Substitutions in a minibinder against a Pseudomonas HNH endonuclease family protein

Target: MEHIAPSTEPAARPHGYGTYDETFKGEYLNCLGNYLLLSKPHNCAVGNIPFSEKLATYKHTFQQREIATFVSAGGLWDRDAIQVRHDKIVAALMAEL

Starting binder: SLKEESLRRGKEPGPAGRAIQLVALVFYAFPGISNADRSRLVSLLKQLVAAEGNKAREAEVVAKIKAVADRIIRENN

Modelled complex:
């Protein structure tokens, strides 16, 4: 499992993620909505880069291509985008139980 | 409950919490996996919840979850 919004805030500005306040770091980075199943080589290639650059690599699996559909109105991968995706993943889990 | 534990947002989850998240992502990413694999993962999730408070049993179940999920990811990714 790999972070979409990286656990360490990128130095670049704008980086395209949400504001790295205590709420974002404490509640959103380590939840289902911010995780993606990537291959090890793909994960190593993207690292801690701005969201627009990361999104451009998300084209190999259906899960990767779907990421663009969760982007918030401002075009950011922020806590609102994370929450929407999180709720969808949770619903899929509950359907299996 | 399993729902509450698997859905909780917060600080970095422990090994058990990460295992639950891994299963959820596998179900989400690979809706076409076999009924046998589905039943195995569901059974393991239930065993994990039942093992609450037993660190040795939790670690044992987490290892089984990781093994199944890693194989599914290799086969479908």
């Amino acid at each position: 499992m790999e972070h979409i919004a990286p656990s360490t805030e990128p130095a670049a500005r704008p980086h395209g993620y949400g504001t790295y306040d205590e709420t974002f770091k404490g509640e959103y980075l380590n939840c289902l909505g911010n995780y993606l199943l990537l291959s090890k080589p793909h994960n190593c290639a993207v690292g801690n880069i701005p969201f627009s650059e990361k999104l451009a690599t998300y084209k190999h699996t259906f899960q990767q291509r779907e990421i663009a559909t969760f982007v918030s109105a401002g075009g950011l991968w922020d806590r609102d985008a994370i929450q929407v995706r999180h709720d969808k993943i949770v619903a899929a889990l509950m359907a299996e139980l | 409950s399993l729902k509450e534990e698997s859905l909780r947002r917060g600080k970095e989850p422990g090994p058990a919490g990460r295992a639950i998240q891994l299963v959820a992502l596998v179900f989400y990413a690979f809706p076409g996996i076999s009924n046998a694999d589905r039943s195995r993962l569901v059974s393991l999730l239930k065993q994990l919840v039942a093992a609450e408070g037993n660190k040795a049993r939790e670690a044992e179940v987490v290892a089984k979850i990781k093994a199944v999920a890693d194989r599914i990811i290799r086969e479908n990714n």

The binder's second helix lies across a largely hydrophobic site that includes the target's Met1, Leu32, Tyr35, Leu37 and Leu93, with the polar Gln63, Glu66 and Lys88 alongside. Its first helix touches the target's Val90 and Met94. All structures and binding outcomes here are computed, and none is measured. Each variant is compared with the working design, the best one so far.

1. What does A24I do where the binder's Ala24 rests on the target's Leu32 and Leu93? The variant is predicted to bind more weakly. Ile24 touches the same leucines, but the binder's Phe27 loses the target's Leu93 and Glu96. The branched side chain may be too bulky for this space.

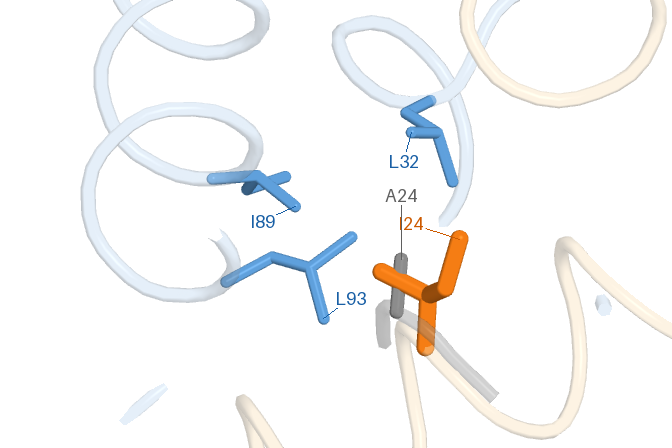
A24I near the target's Leu32, Ile89 and Leu93, with the old side chain gray, the new one orange and target residues blue. Here and below, any dashes link polar atoms that lie close in one sampled model; the text follows the consensus of the predictions, so the two can differ.

2. Does N54D matter, given that the binder's loop residue Asn54 has no lasting target contact? Predicted binding is about the same. Asp54 also stays clear of the target, so its charge probably has little to act on.

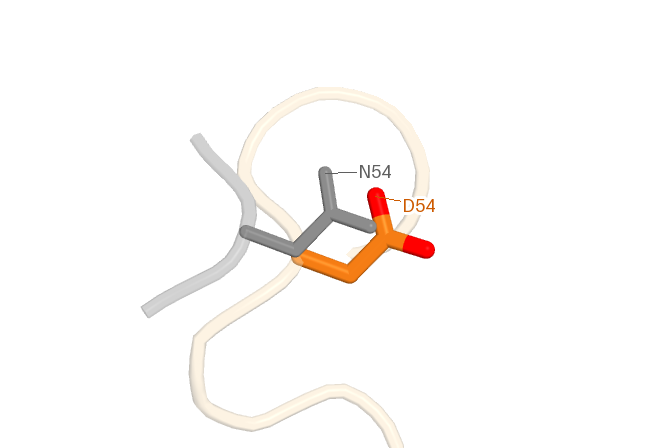
N54D, with no target residue close enough to draw.

3. How do F27L and Y28R fare together? The binder's Phe27 touches the target's Leu93 and Glu96, while Tyr28 hydrogen-bonds to Glu66 and lies against Lys88, Ile89 and Ala92. The variant is predicted to bind more tightly and becomes the working design. Leu27 only grazes Glu96, but Arg28 forms a salt bridge with Glu66, despite the like charge of nearby Lys88. The binder's Leu25 also gains a backbone hydrogen bond to the target's Gln63. The charge pair plausibly helps, though neither substitution is tested alone.

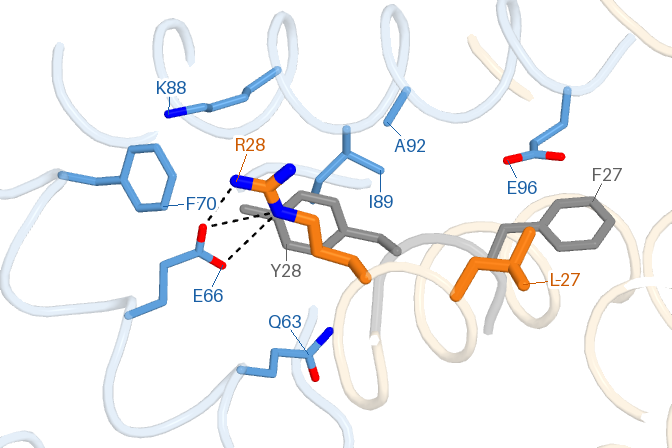
F27L and Y28R near the target's Gln63, Glu66, Lys88, Ile89, Ala92 and Glu96.

4. What happens when F30Y adds a hydroxyl to the binder's Phe30, which touches the target's Thr61? Predicted binding hardly changes. Tyr30 brushes the target's Leu37 and Thr61, and its hydroxyl appears to find no partner.

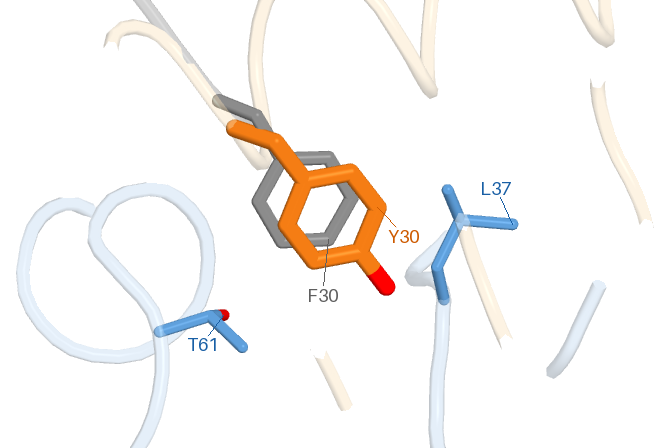
F30Y beside the target's Leu37 and Thr61.

5. What comes of I20Y, where the binder's Ile20 just reaches the target's Leu93? The model predicts weaker binding. Tyr20 presses more fully on Leu93, but the binder's Leu7 loses the target's Met94, and Arg9 loses packing against Gln83 and His86. The ring may nudge the first helix out of place.

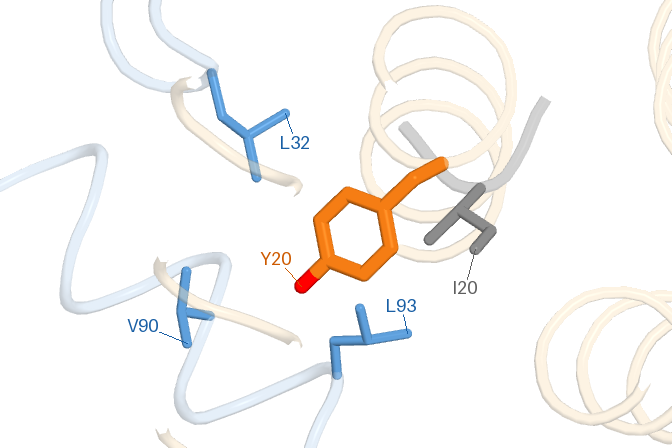
I20Y near the target's Leu32, Val90 and Leu93.

6. What about K3R with S6I? The binder's Lys3 lies on the target's Met94 and Leu97, and Ser6 makes no consistent contact. Predicted binding stays about level. Arg3 adds a hydrogen bond to the Met94 backbone and Ile6 meets Leu97, while the binder's Leu7 gives up the target's His86, Val90 and Leu93. Gains and losses may cancel.

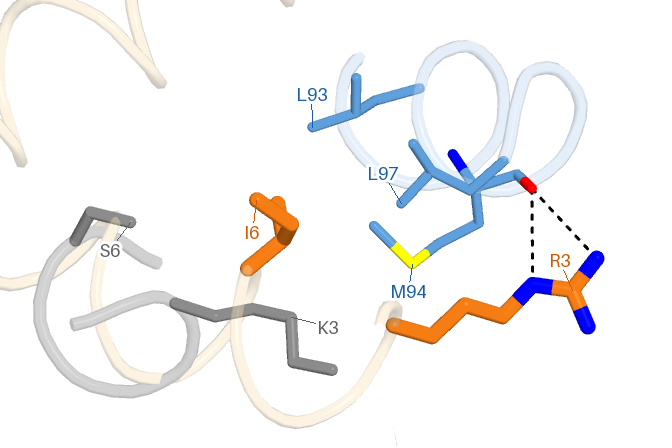
K3R and S6I near the target's Leu93, Met94 and Leu97, with the old binder overlaid on the new pose.

7. How does the interface respond to L25F with F30R? The binder's Leu25 nestles among the target's Met1, Leu32, Tyr35 and Leu37, its backbone bonded to Gln63, and Phe30 touches Thr61. This variant is predicted to bind far more weakly. Phe25 reaches the target's Ile89 but loses the hydrogen bond, Arg30 moves to Phe62, and the binder's Ala24, Arg28 and Ala29 each lose a contact. Crowding at position 25, the loss of the ring at 30, or both could be responsible.

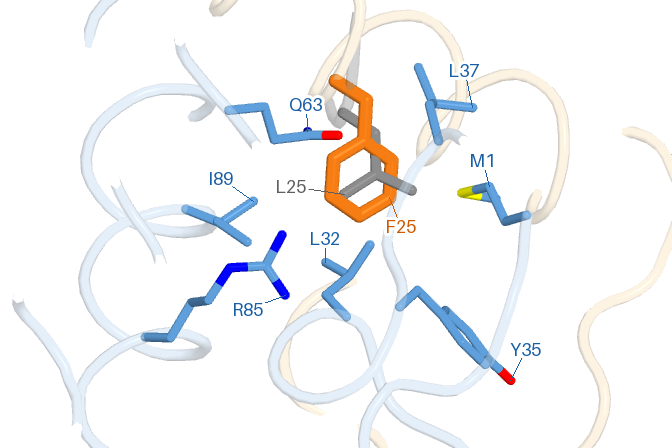
The L25F substitution among the target's Met1, Leu32, Tyr35, Leu37, Gln63 and Ile89.

8. What does A29R do at the end of the binder's second helix, where Ala29 touches the target's Gln63? Weaker binding is predicted. Arg29 spreads over the target's Leu37, Ser39, Thr61 and Gln63, yet the binder's Leu7 loses the target's Leu93 and Met94. Accommodating a long side chain here seems to cost packing elsewhere.

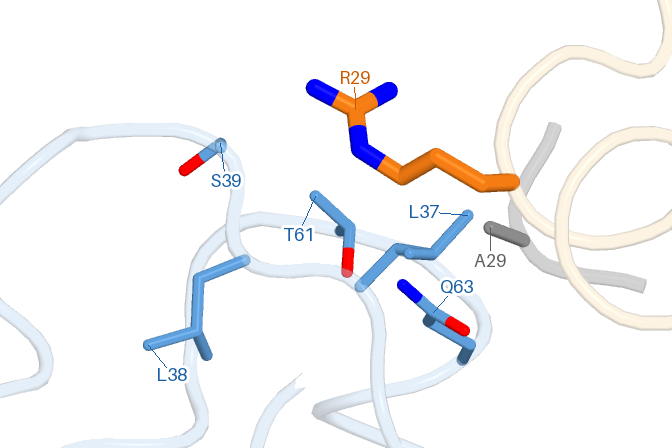
A29R near the target's Leu37, Ser39, Thr61 and Gln63.

9. And A29K, which replaces the same alanine beside the target's Gln63? It is predicted to bind far more weakly. Lys29 finds no stable contact, the binder shifts, and its Leu7 loses the target's His86, Leu93 and Met94. Again, a long, positive side chain appears to fit poorly.

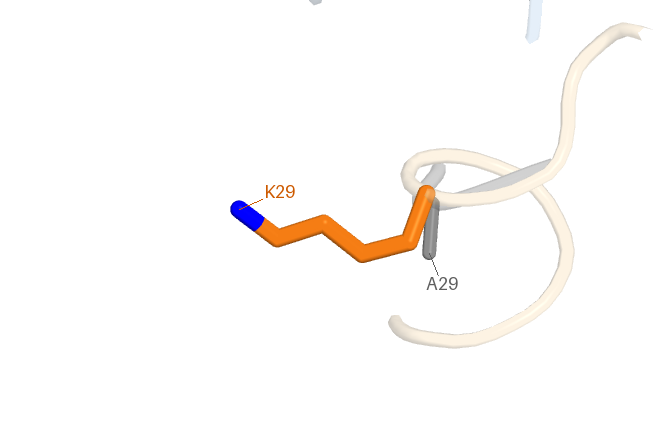
A29K, with the old binder overlaid on the new pose and no target residue close enough to draw.

10. What if A29G removes the methyl group that touches the target's Gln63? The variant is predicted to bind more tightly and is carried forward. Gly29 makes a backbone-to-backbone hydrogen bond with Gln63, the binder's Gly10 makes another with the target's Asn30, and the binder's Leu22 and Phe30 gain contact with the target's Leu37. Small, flexible glycine probably lets the backbones approach, which would also explain the results with arginine and lysine.

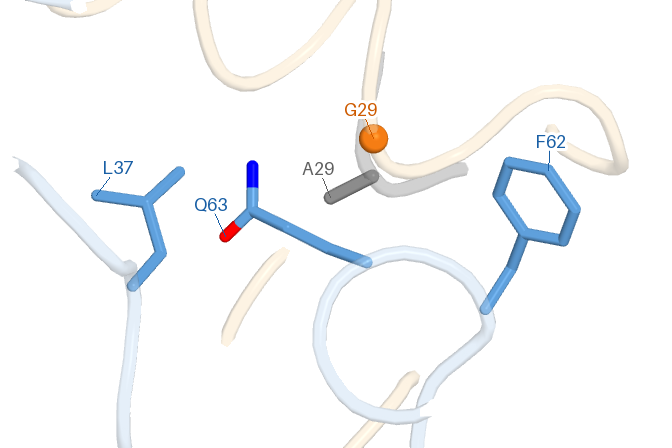
A29G beside the target's Leu37, Phe62 and Gln63.

11. What does K3R do alone, where the binder's Lys3 lies on the target's Met94 and Leu97? Predicted binding is essentially unchanged. Arg3 covers the same residues, suggesting that either long side chain serves.

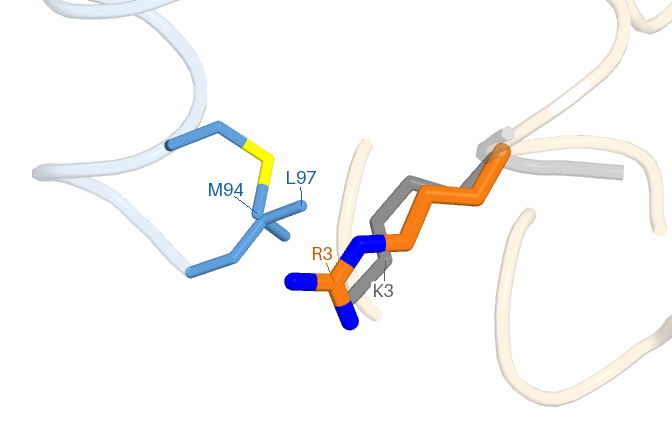
K3R beside the target's Met94 and Leu97.

12. How does G10R fare, given the backbone hydrogen bonds from the binder's Gly10 to the target's Glu27 and Asn30? It is predicted to bind more weakly. Arg10 leans on Glu27 without forming a salt bridge, and both hydrogen bonds disappear. The side chain likely holds the backbones apart.

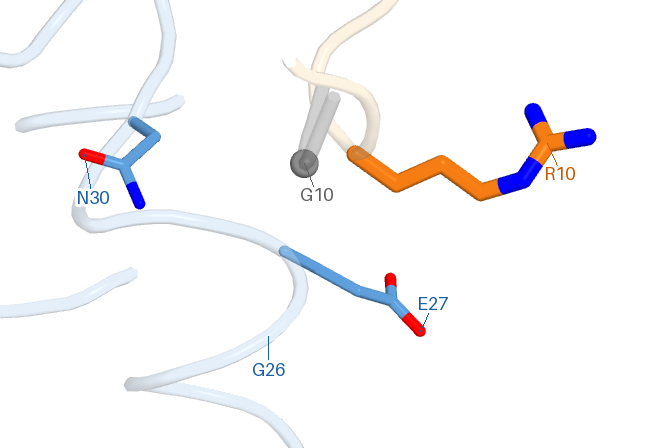
G10R near the target's Gly26, Glu27 and Asn30.

13. Does N35E have an effect in the binder's third helix, where Asn35 has no regular target contact? The prediction is about the same. Glu35 finds no partner either, so this position probably contributes little to the interface.

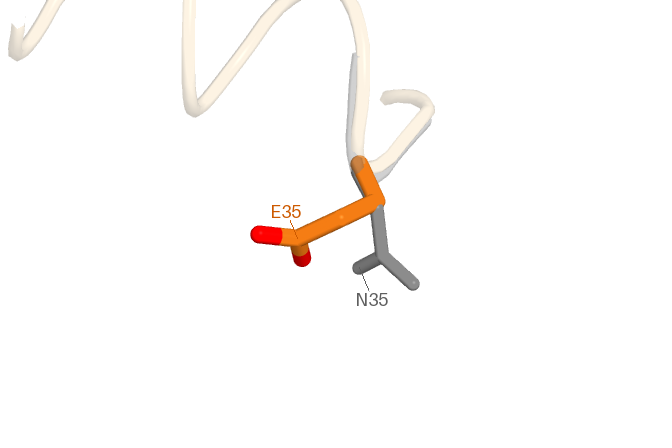
N35E, with no target residue close enough to draw.

14. What follows from Q21V, where the binder's Gln21 lies against the target's Met1 and Leu32? The variant is expected to bind more weakly. Val21 keeps both contacts and adds Tyr35, although the binder's Arg28 loses packing on the target's Lys88. The contacts offer no clear explanation, but valine's poorer fit to helices may contribute.

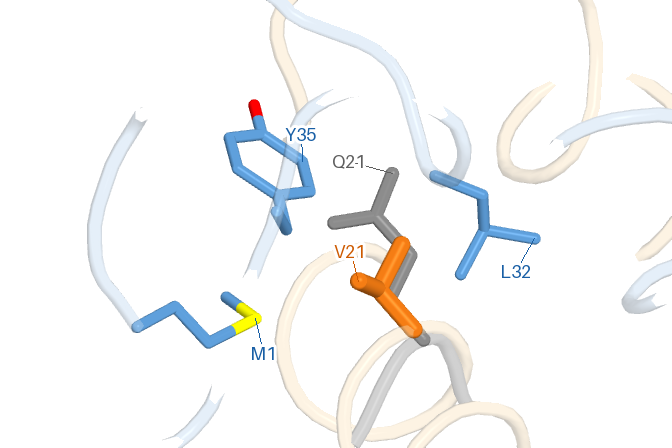
Q21V near the target's Met1, Leu32 and Tyr35.

15. What do F30K and P31E do to the binder's loop, where Phe30 touches the target's Leu37 and Thr61, and Pro31 touches Phe62? Together they are predicted to bind more weakly. Both new residues contact Phe62, and Glu31 forms a salt bridge with the target's Arg65. However, the Gly29 bond to Gln63 and the Gly10 bond to Asn30 are lost. Either substitution might disturb the close backbone fit.

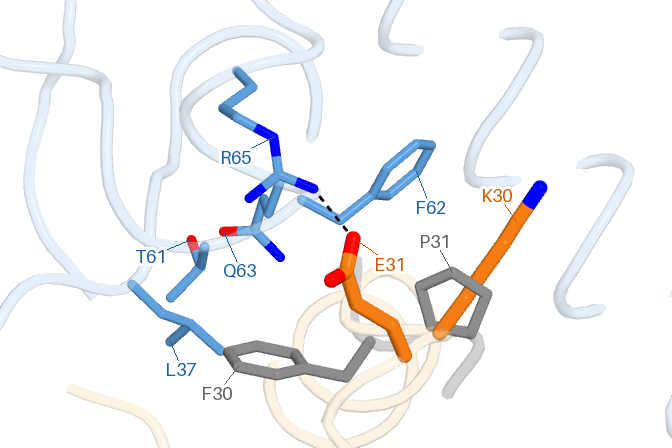
F30K and P31E near the target's Leu37, Thr61, Phe62, Gln63 and Arg65.

16. What about K11Y, where the binder's Lys11 skims the target's Asn30? Predicted binding is much as before. Tyr11 lies against the target's His86 and hydrogen-bonds to it, while the binder's Leu7 loses His86, Val90 and Leu93. This looks like an even trade.

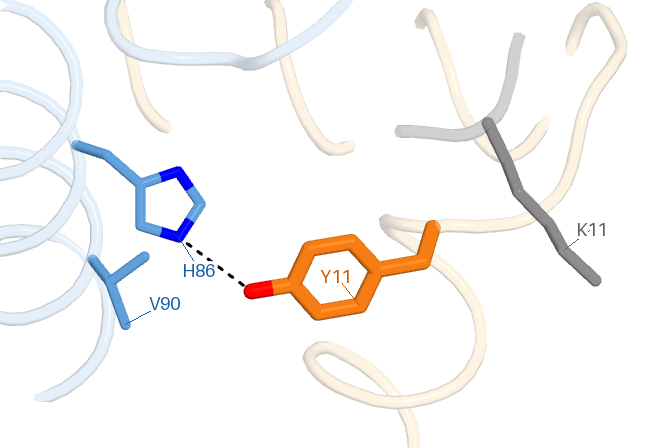
K11Y near the target's His86 and Val90, with the old binder overlaid on the new pose.

17. How does S6I fare alone, replacing a binder serine that has no persistent contact? It is predicted to bind more tightly and joins the working design. Ile6 covers the target's Leu93 and Leu97, and the binder's Leu2 and Leu27 gain packing, although Leu7 again loses contacts. Burying these target leucines probably helps. In variant 6, which had Arg3 and Ala29, Ile6 reached only Leu97, so the benefit may depend on context.

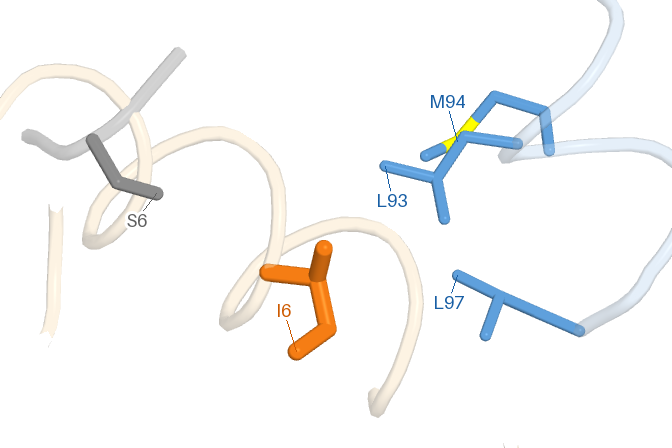
S6I near the target's Leu93, Met94 and Leu97, with the old binder overlaid on the new pose.

18. What does P31K do where the binder's Pro31 rests on the target's Phe62? The model predicts weaker binding. Lys31 still touches Phe62, but the binder's Ile6 and Leu27 lose the target's Leu93, and Leu22 loses Leu37. Proline's rigidity may hold the loop in a useful shape, consistent with variant 15.

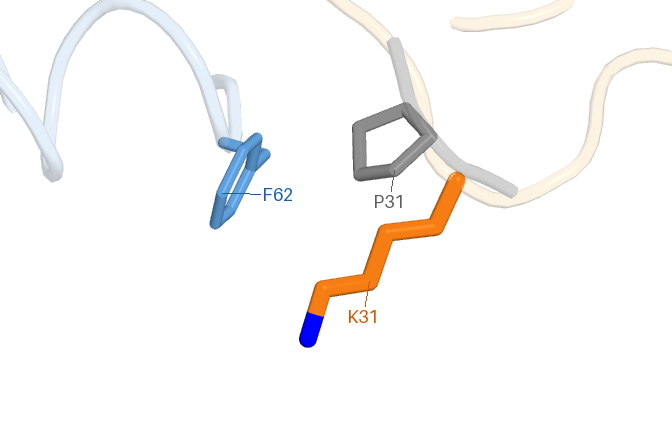
P31K beside the target's Phe62.

The best design overall is variant 17, carrying S6I, F27L, Y28R and A29G. It is predicted to bind far more tightly than the starting binder, and its interface is modelled with confidence.

Final binder: SLKEEILRRGKEPGPAGRAIQLVALVLRGFPGISNADRSRLVSLLKQLVAAEGNKAREAEVVAKIKAVADRIIRENN

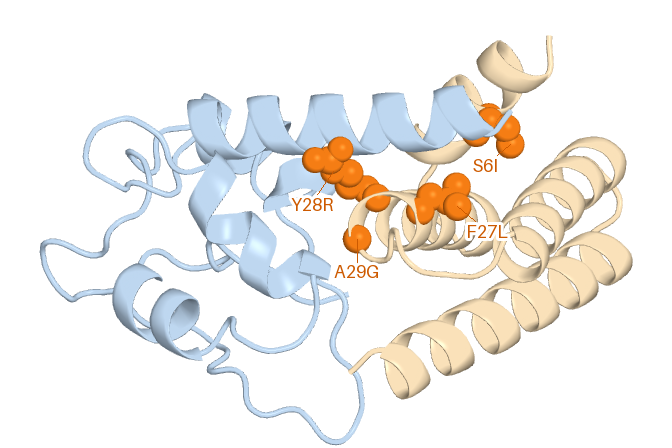
The final complex, with the target pale blue, the binder pale orange and the side chains that differ from the start as orange spheres.

The predictions favor nonpolar side chains of modest size over the target's hydrophobic surface. The binder's Ile6 covers Leu93 and Leu97, Ala24 fits against Leu32 and Leu93, and Leu25 sits among Met1, Leu32, Tyr35 and Leu37. At the polar edge, the binder's Arg28 pairs with the target's Glu66, a change favored together with Leu27, and Arg38 pairs with Glu96.

They also favor glycine at binder position 29, for a backbone bond to the target's Gln63, followed by an aromatic residue at 30 and proline at 31. Gly10 and Gln21 are best kept, while positions 3, 11, 35 and 54 tolerate the substitutions tried. The predictions argue against extra bulk at 20 and 24, long positive side chains at 10, 29 and 31, and the pairs L25F with F30R and F30K with P31E. Against this target, a new contact is favored only if it does not cost too much of the surrounding fit.